The target is a beta/gamma crystallin from Shimia gijangensis, or possibly one domain of that protein. The site is a helical surface together with a strand and its adjoining loop, and the binder is a 123-residue nanobody.

Target sequence: MDILPIVLDPPRSCQNGVFLCCKRQIRQKAETMKKLILLAGVLTVAGCSNPNTLQVTTAPATPEPREVFYAKNIVAAETANPNGAKFDDFKAYQLSNGDRVYCGQMNAMDEVGGYLGYQPFYIRRSGSTIKSVHYTEKSADFADKKCTEARNGGLMISPD

Starting nanobody: QVQLVESGGGLVQAGGSLRLSCAASGRDLSGSPTAWFRQAPGKEREFVAAVLPGGGLNYADSVKGRFTISRDNAKNTVFLQMNSLKPEDTAVYYCAAFYWEKLRRGAEIKEYWGQGTQVTVSS

Residues are numbered sequentially along each chain, not by an antibody scheme. Every structure and binding verdict here is a computed prediction, untested by experiment. Each design adds mutations to the incumbent, the best nanobody so far, and is compared with it.

Is predicted binding impaired by P33Y with A107Y? Pro33 in CDR1 rests against the target's Ile3, Phe69 and Asn73, while Ala107 in CDR3 pairs backbone to backbone with target Ile130.

Not at all; it is enhanced in the model, and this design becomes the incumbent. The pose shifts, and Tyr33 keeps target Phe69 and Asn73 but leaves Ile3. Tyr107 retains the backbone pairing, leans on target Ile130 and hydrogen-bonds to Glu78. Its ring plausibly covers surface that alanine cannot reach, though either mutation could be responsible.

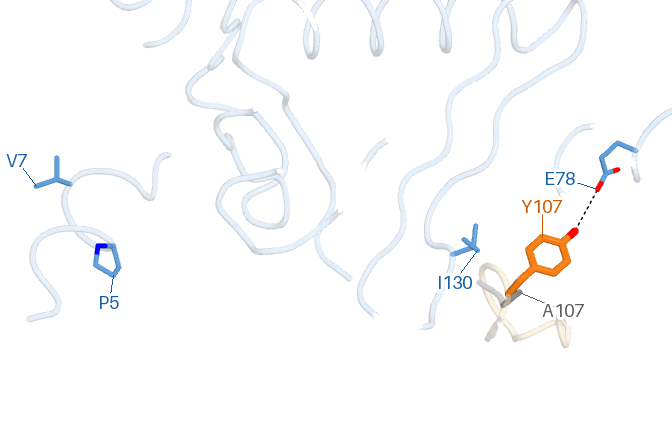
A107Y with target Pro5, Val7, Glu78 and Ile130, showing the old side chain in gray, the new one in orange and target residues in blue. Throughout, dashed lines are the polar contacts of just the one model drawn; a bond that most other predictions lack is treated as absent in the text.

Predict the consequence of G106A with Y107D for target engagement. In CDR3, Gly106 grazes target Ile130, and Tyr107 engages both Ile130 and Glu78.

Probably weaker engagement, so the incumbent stays. Ala106 only brushes target Thr129 and Ile130. Asp107 keeps the Ile130 contacts but loses the bond to Glu78, which forms a salt bridge with binder Lys102 instead. A carboxylate likely fits poorly between a hydrophobic residue and another acid, although alanine may also restrict the loop.

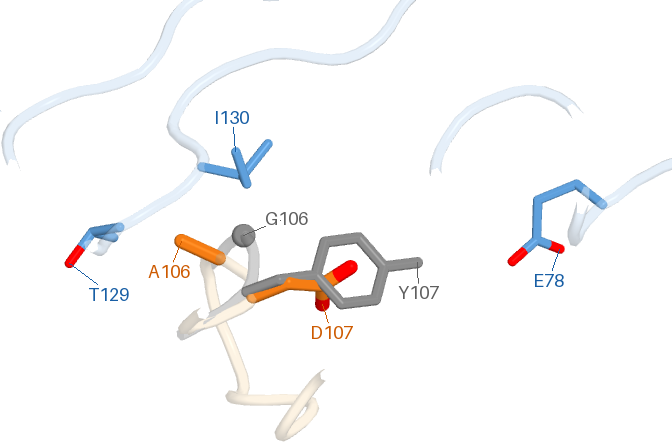
Y107D and G106A with target Glu78, Thr129 and Ile130.

Claim: a design carrying L52K and R105N is predicted to bind about as well as the incumbent. True or false? Leu52 in CDR2 lies against target Asn83, and Arg105 in CDR3 now only skims target Asp160.

False; the variant is predicted to bind worse and is dropped. Lys52 hydrogen-bonds to target Asn73 and Asn83, while Asn105 lightly touches Ile130 and Lys131. The new bonds may not repay the cost of drawing a charged lysine out of water.

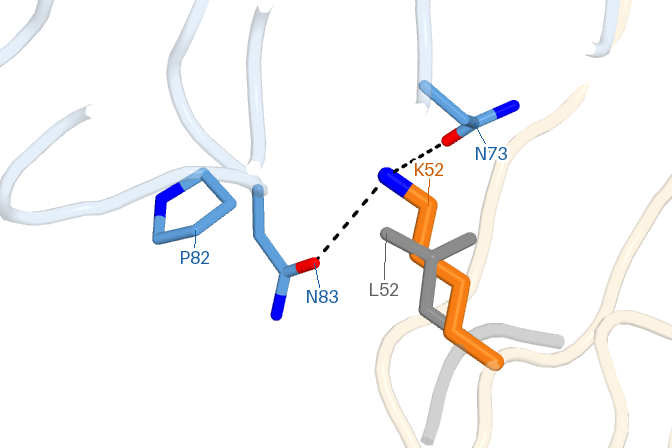
L52K with target Asn73, Pro82 and Asn83.

Is F98Y with I109L a gain-of-affinity pair in the model? Within CDR3, Phe98 sits against target Arg66, Phe69 and Tyr70. Ile109 nestles among target Tyr70, Ile74 and Ile130, and its backbone pairs with Ser128.

No, it sharply reduces predicted affinity and is discarded. The model cannot place this variant reliably, so there are no new contacts to read. An added hydroxyl or a shifted branch is a small change, which suggests that at least one of these positions demands a close fit.

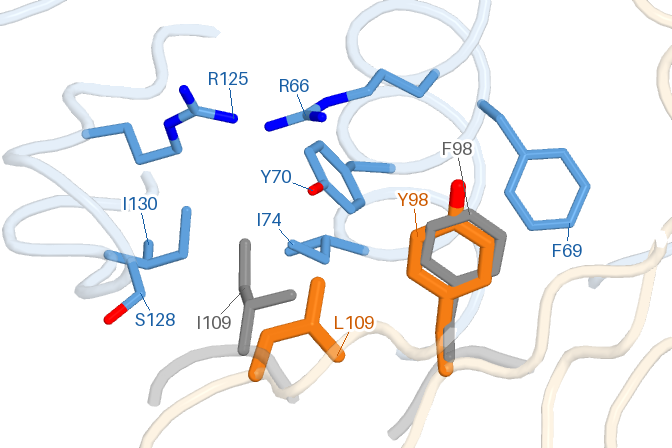
I109L and F98Y laid onto the earlier pose, with target residues including Arg66, Phe69, Tyr70, Ile74 and Ile130.

Could you say whether, after E108Y and E111F, the binder is expected to attach better? In CDR3, Glu108 hydrogen-bonds to target Ser128 and Thr129, and Glu111 forms a salt bridge with target Arg66.

No, it is expected to attach far less well, and the incumbent stands. No dependable binding geometry emerges. Neither ring can replace a carboxylate's charge, so the loss of polar anchoring is a reasonable explanation, without showing which glutamate matters more.

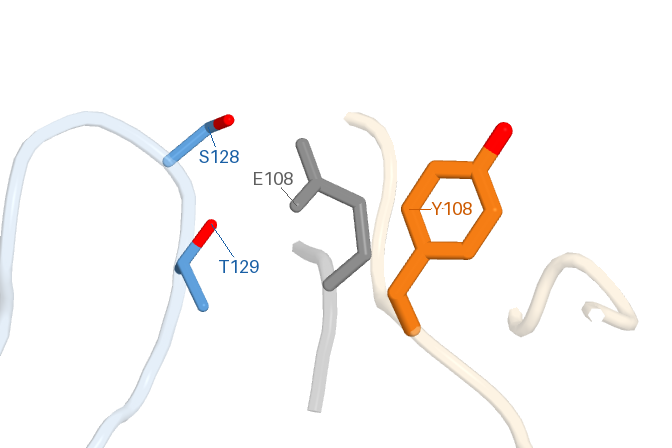
E108Y laid onto the earlier pose, with target Ser128 and Thr129.

Is predicted binding impaired by L52F? The leucine in CDR2 contacts target Asn83.

No, it is roughly preserved, and the incumbent keeps its place. Phe52 touches target Pro82 as well as Asn83. This position seems to have room for a larger nonpolar group without rewarding it.

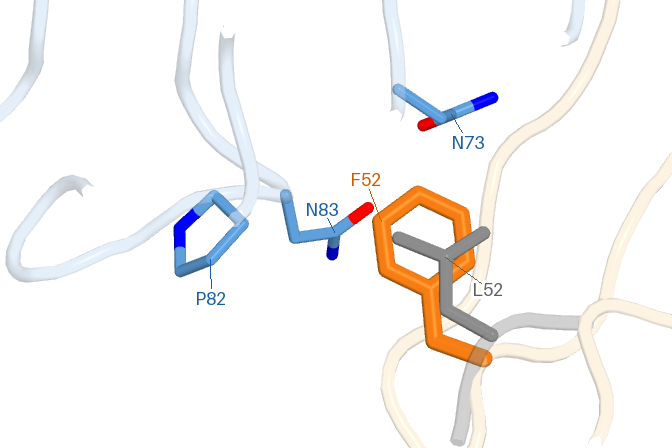
L52F with target Asn73, Pro82 and Asn83.

What do you predict Y33F with Y107R does to target engagement? Tyr33 lies on target Phe69 and Asn73, while Tyr107 rests on target Ile130 and hydrogen-bonds to Glu78.

Probably much weaker engagement, so neither mutation is kept. Phe33 has the same partners as tyrosine. Arg107 keeps the backbone pairing and makes a salt bridge with target Glu78, but stops packing against Ile130. Charge pairing may be a poor trade for nonpolar contact here, though the missing hydroxyl at binder position 33 could also matter.

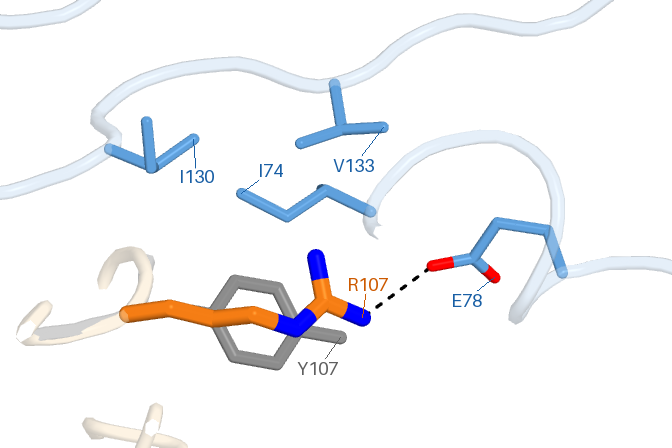
Y107R with target Ile74, Glu78, Ile130 and Val133.

Claim: the design with F98L and Y107G matches the incumbent in predicted binding. True or false? Phe98 spans target Arg66, Phe69 and Tyr70, and the Tyr107 side chain reaches target Glu78 and Ile130.

False; it is predicted to bind far worse and is set aside. Leu98 loses target Arg66, and Gly107 keeps only the backbone pairing. The pose moves: binder Trp100 meets target Ile130, binder Lys102 pairs with target Glu78, and binder Glu108 no longer packs against target Ser128. These adjustments apparently cannot make up for removing both rings.

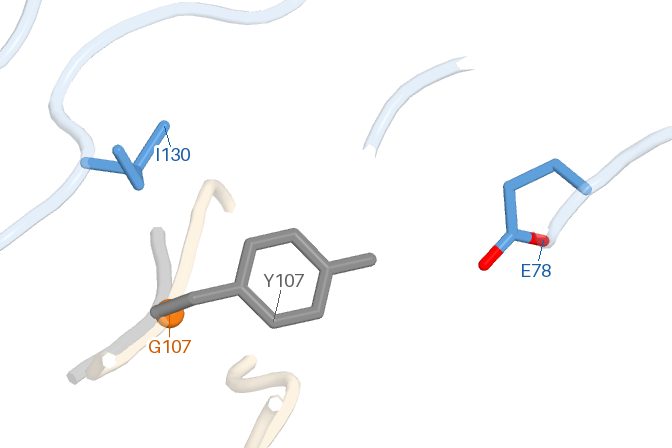
Y107G with target Glu78 and Ile130.

Does Y33P with E108L bring a gain in computed affinity? Tyr33 contacts target Phe69 and Asn73, and Glu108 hydrogen-bonds to target Ser128 and Thr129.

No, computed affinity falls, and the incumbent remains. The restored Pro33 touches the same residues as tyrosine. Leu108 still lies against target Ser128, but its side chain cannot hydrogen-bond. Losing those bonds is a likely cost, and the smaller proline may add to it.

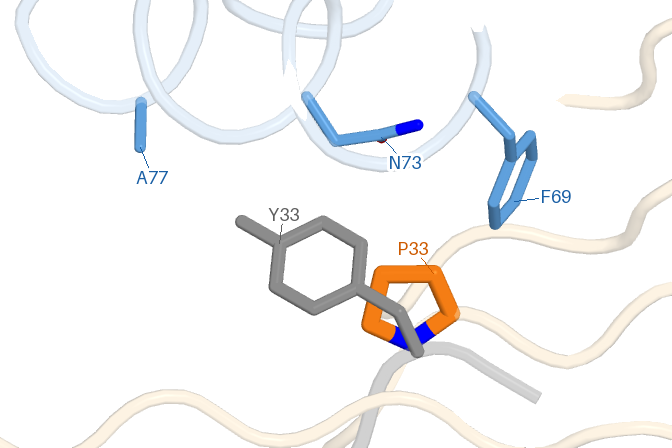
Y33P with target Phe69, Asn73 and Ala77.

After Y107V and E111M, would you expect the binder to attach better? Tyr107 engages target Glu78 and Ile130, while Glu111 pairs with the charge of target Arg66.

No, the predicted attachment is far poorer, and the design is dropped. Its position on the target is too uncertain to interpret. Valine offers less reach and methionine no charge. This is another steep decline involving binder Glu111, which suggests, without proving, that its salt bridge matters.

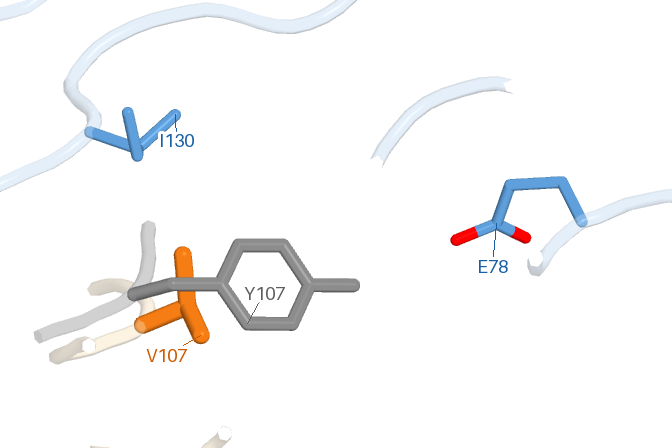
Y107V laid onto the earlier pose, with target Glu78 and Ile130.

Do G56N and I109W impair predicted binding? Gly56 in CDR2 just reaches target Asn83, while Ile109 fits among target Tyr70, Ile74 and Ile130 and pairs by backbone with Ser128.

Yes, severely in the model, so the incumbent holds. No trustworthy pose is found. Tryptophan may be too bulky for the space between the target's helix and strand. A need for isoleucine's particular shape would also fit the I109L result, though neither mutation appears alone.

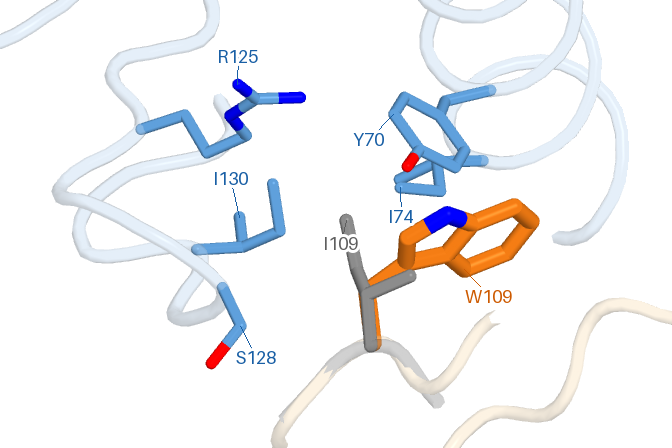
I109W laid onto the earlier pose, with target Tyr70, Ile74, Arg125, Ser128 and Ile130.

Predict the consequence of G56V for target engagement. This CDR2 glycine makes only glancing contact with target Asn83.

Probably no change in engagement, and the glycine stays. Val56 settles against target Asn83 without evident benefit. Since this position accepts a side chain, tryptophan looks the likelier cause of the previous decline.

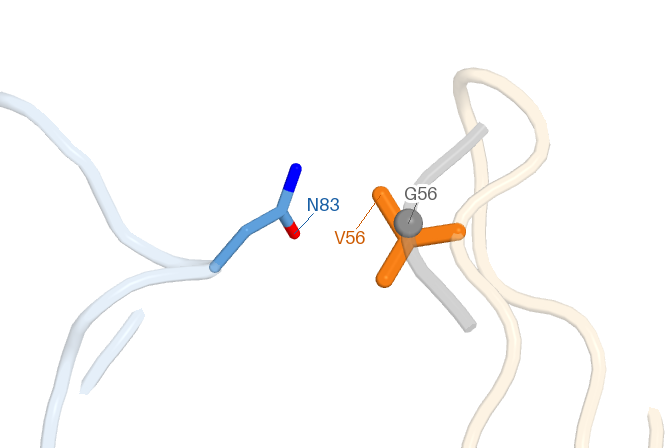
G56V with target Asn83.

Claim: the W100F design and the incumbent have about equal predicted affinity. True or false? Trp100 in CDR3 leans on target Asn73 and Ile74.

False; the variant is predicted to bind better and becomes the incumbent. Phe100 keeps those contacts and adds target Tyr70. The gain belongs to this lone mutation, perhaps because the smaller ring seats more closely against the helix.

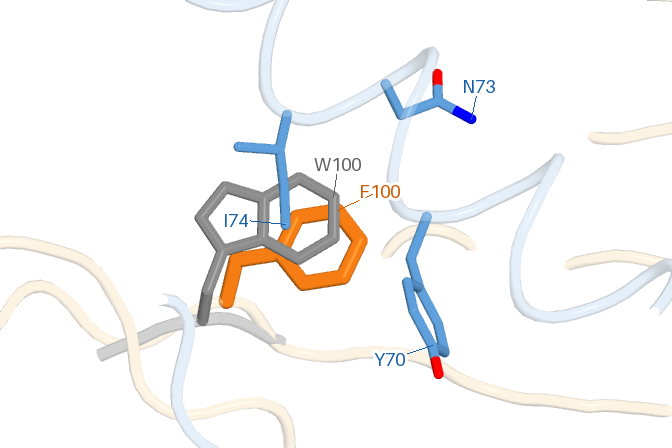
W100F with target Tyr70, Asn73 and Ile74.

Is R105G a gain-of-affinity mutation in the model? Arg105 in CDR3 only brushes target Ile130 and Asp160.

No, predicted affinity is about unchanged, so arginine is retained. Gly105 skims the target from Ile130 through Val133. The arginine side chain appears dispensable, which points tentatively toward Lys52 as the trouble in the earlier L52K and R105N design.

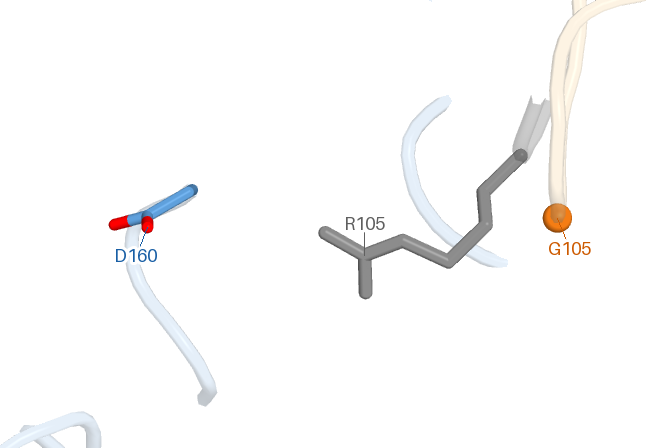
R105G with target Asp160.

Could you say whether R105K with G106P is expected to improve attachment? Both CDR3 residues graze target Ile130, and Arg105 also grazes Asp160.

No, the modelled attachment is far weaker, and the incumbent stays. Lys105 finds no lasting partner, while Pro106 presses on target Thr129 and Lys131. Binder Glu108 shifts its packing from target Ser128 to Thr129. Because position 105 tolerates glycine, proline is the stronger suspect, as its rigid backbone may distort the loop beside the strand pairing.

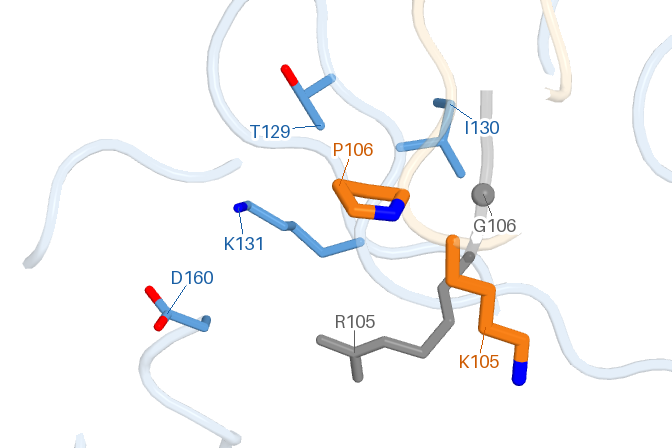
G106P and R105K with target Thr129, Ile130, Lys131 and Asp160.

Is predicted binding impaired by L57M with Y107I? Leu57 in CDR2 lightly touches target Asn83. In the current incumbent, Tyr107 lies against target Ile74, Ile130 and Val133 and keeps its backbone pairing with Ile130.

Not at all; the model finds it enhanced, and this design takes over as the incumbent. Met57 hydrogen-bonds through its backbone to target Asn83. Ile107 keeps both the pairing and the packing with target Ile130, and its branched shape may suit strand geometry. It touches less of the target than tyrosine does, however, so the contacts do not fully explain the gain or assign it to either mutation.

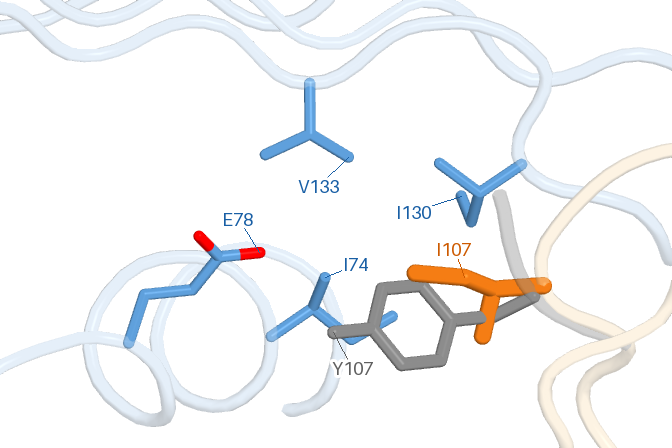
Y107I with target Ile74, Glu78, Ile130 and Val133.

Predict the consequence of Y33A with I107V for target engagement. Tyr33 covers target Phe69 and Asn73, and Ile107 meets target Ile130 through both backbone and side chain.

Probably weaker engagement, so the incumbent is kept. Ala33 loses target Asn73, Val107 retains only the backbone pairing, and binder Leu52 slips off target Asn83. Both shortened side chains probably leave gaps.

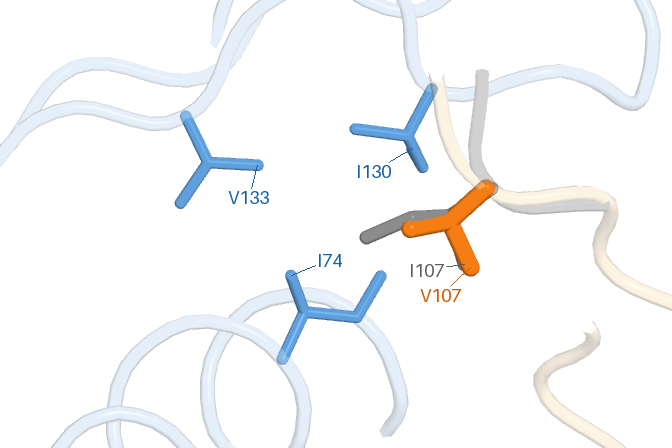
I107V with target Ile74, Ile130 and Val133.

The best design overall carries P33Y, L57M, W100F and A107I relative to the start. It is predicted to bind far better than the starting nanobody, and its interface is modelled with confidence.

Final nanobody: QVQLVESGGGLVQAGGSLRLSCAASGRDLSGSYTAWFRQAPGKEREFVAAVLPGGGMNYADSVKGRFTISRDNAKNTVFLQMNSLKPEDTAVYYCAAFYFEKLRRGIEIKEYWGQGTQVTVSS

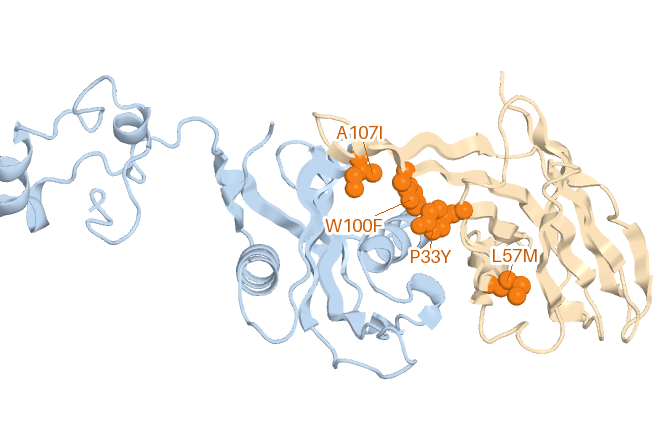
The final complex, with the target in pale blue, the binder in pale orange and side chains that differ from the start as orange spheres.

The predictions favor a binder that covers the target's helical face with nonpolar side chains while pairing with its strand. Target Phe69 is surrounded by binder Tyr33, Ala35, Phe37, Phe47, Ala50 and Phe98. Phenylalanine is preferred over tryptophan at binder position 100, against target Tyr70, Asn73 and Ile74. Binder position 107 appears to need a sizeable hydrophobic residue, isoleucine or tyrosine, on target Ile130, with binder Ile109 fitted between helix and strand.

The favored polar contacts are the backbone pairings of binder positions 107 and 109 with target Ile130 and Ser128, binder Glu108 with target Ser128 and Thr129, and binder Glu111 with target Arg66. In CDR2, Met57 and Asn58 hydrogen-bond to target Asn83. Binder positions 52, 56 and 105 allow some variation.

The predictions argue against charged or small residues at binder position 107, lysine at 52, alanine or proline at 106, shrinking Tyr33, and replacing Phe98, Ile109 or either anchoring glutamate. Because these warnings come from paired mutations, each is less certain than the preference for Phe100.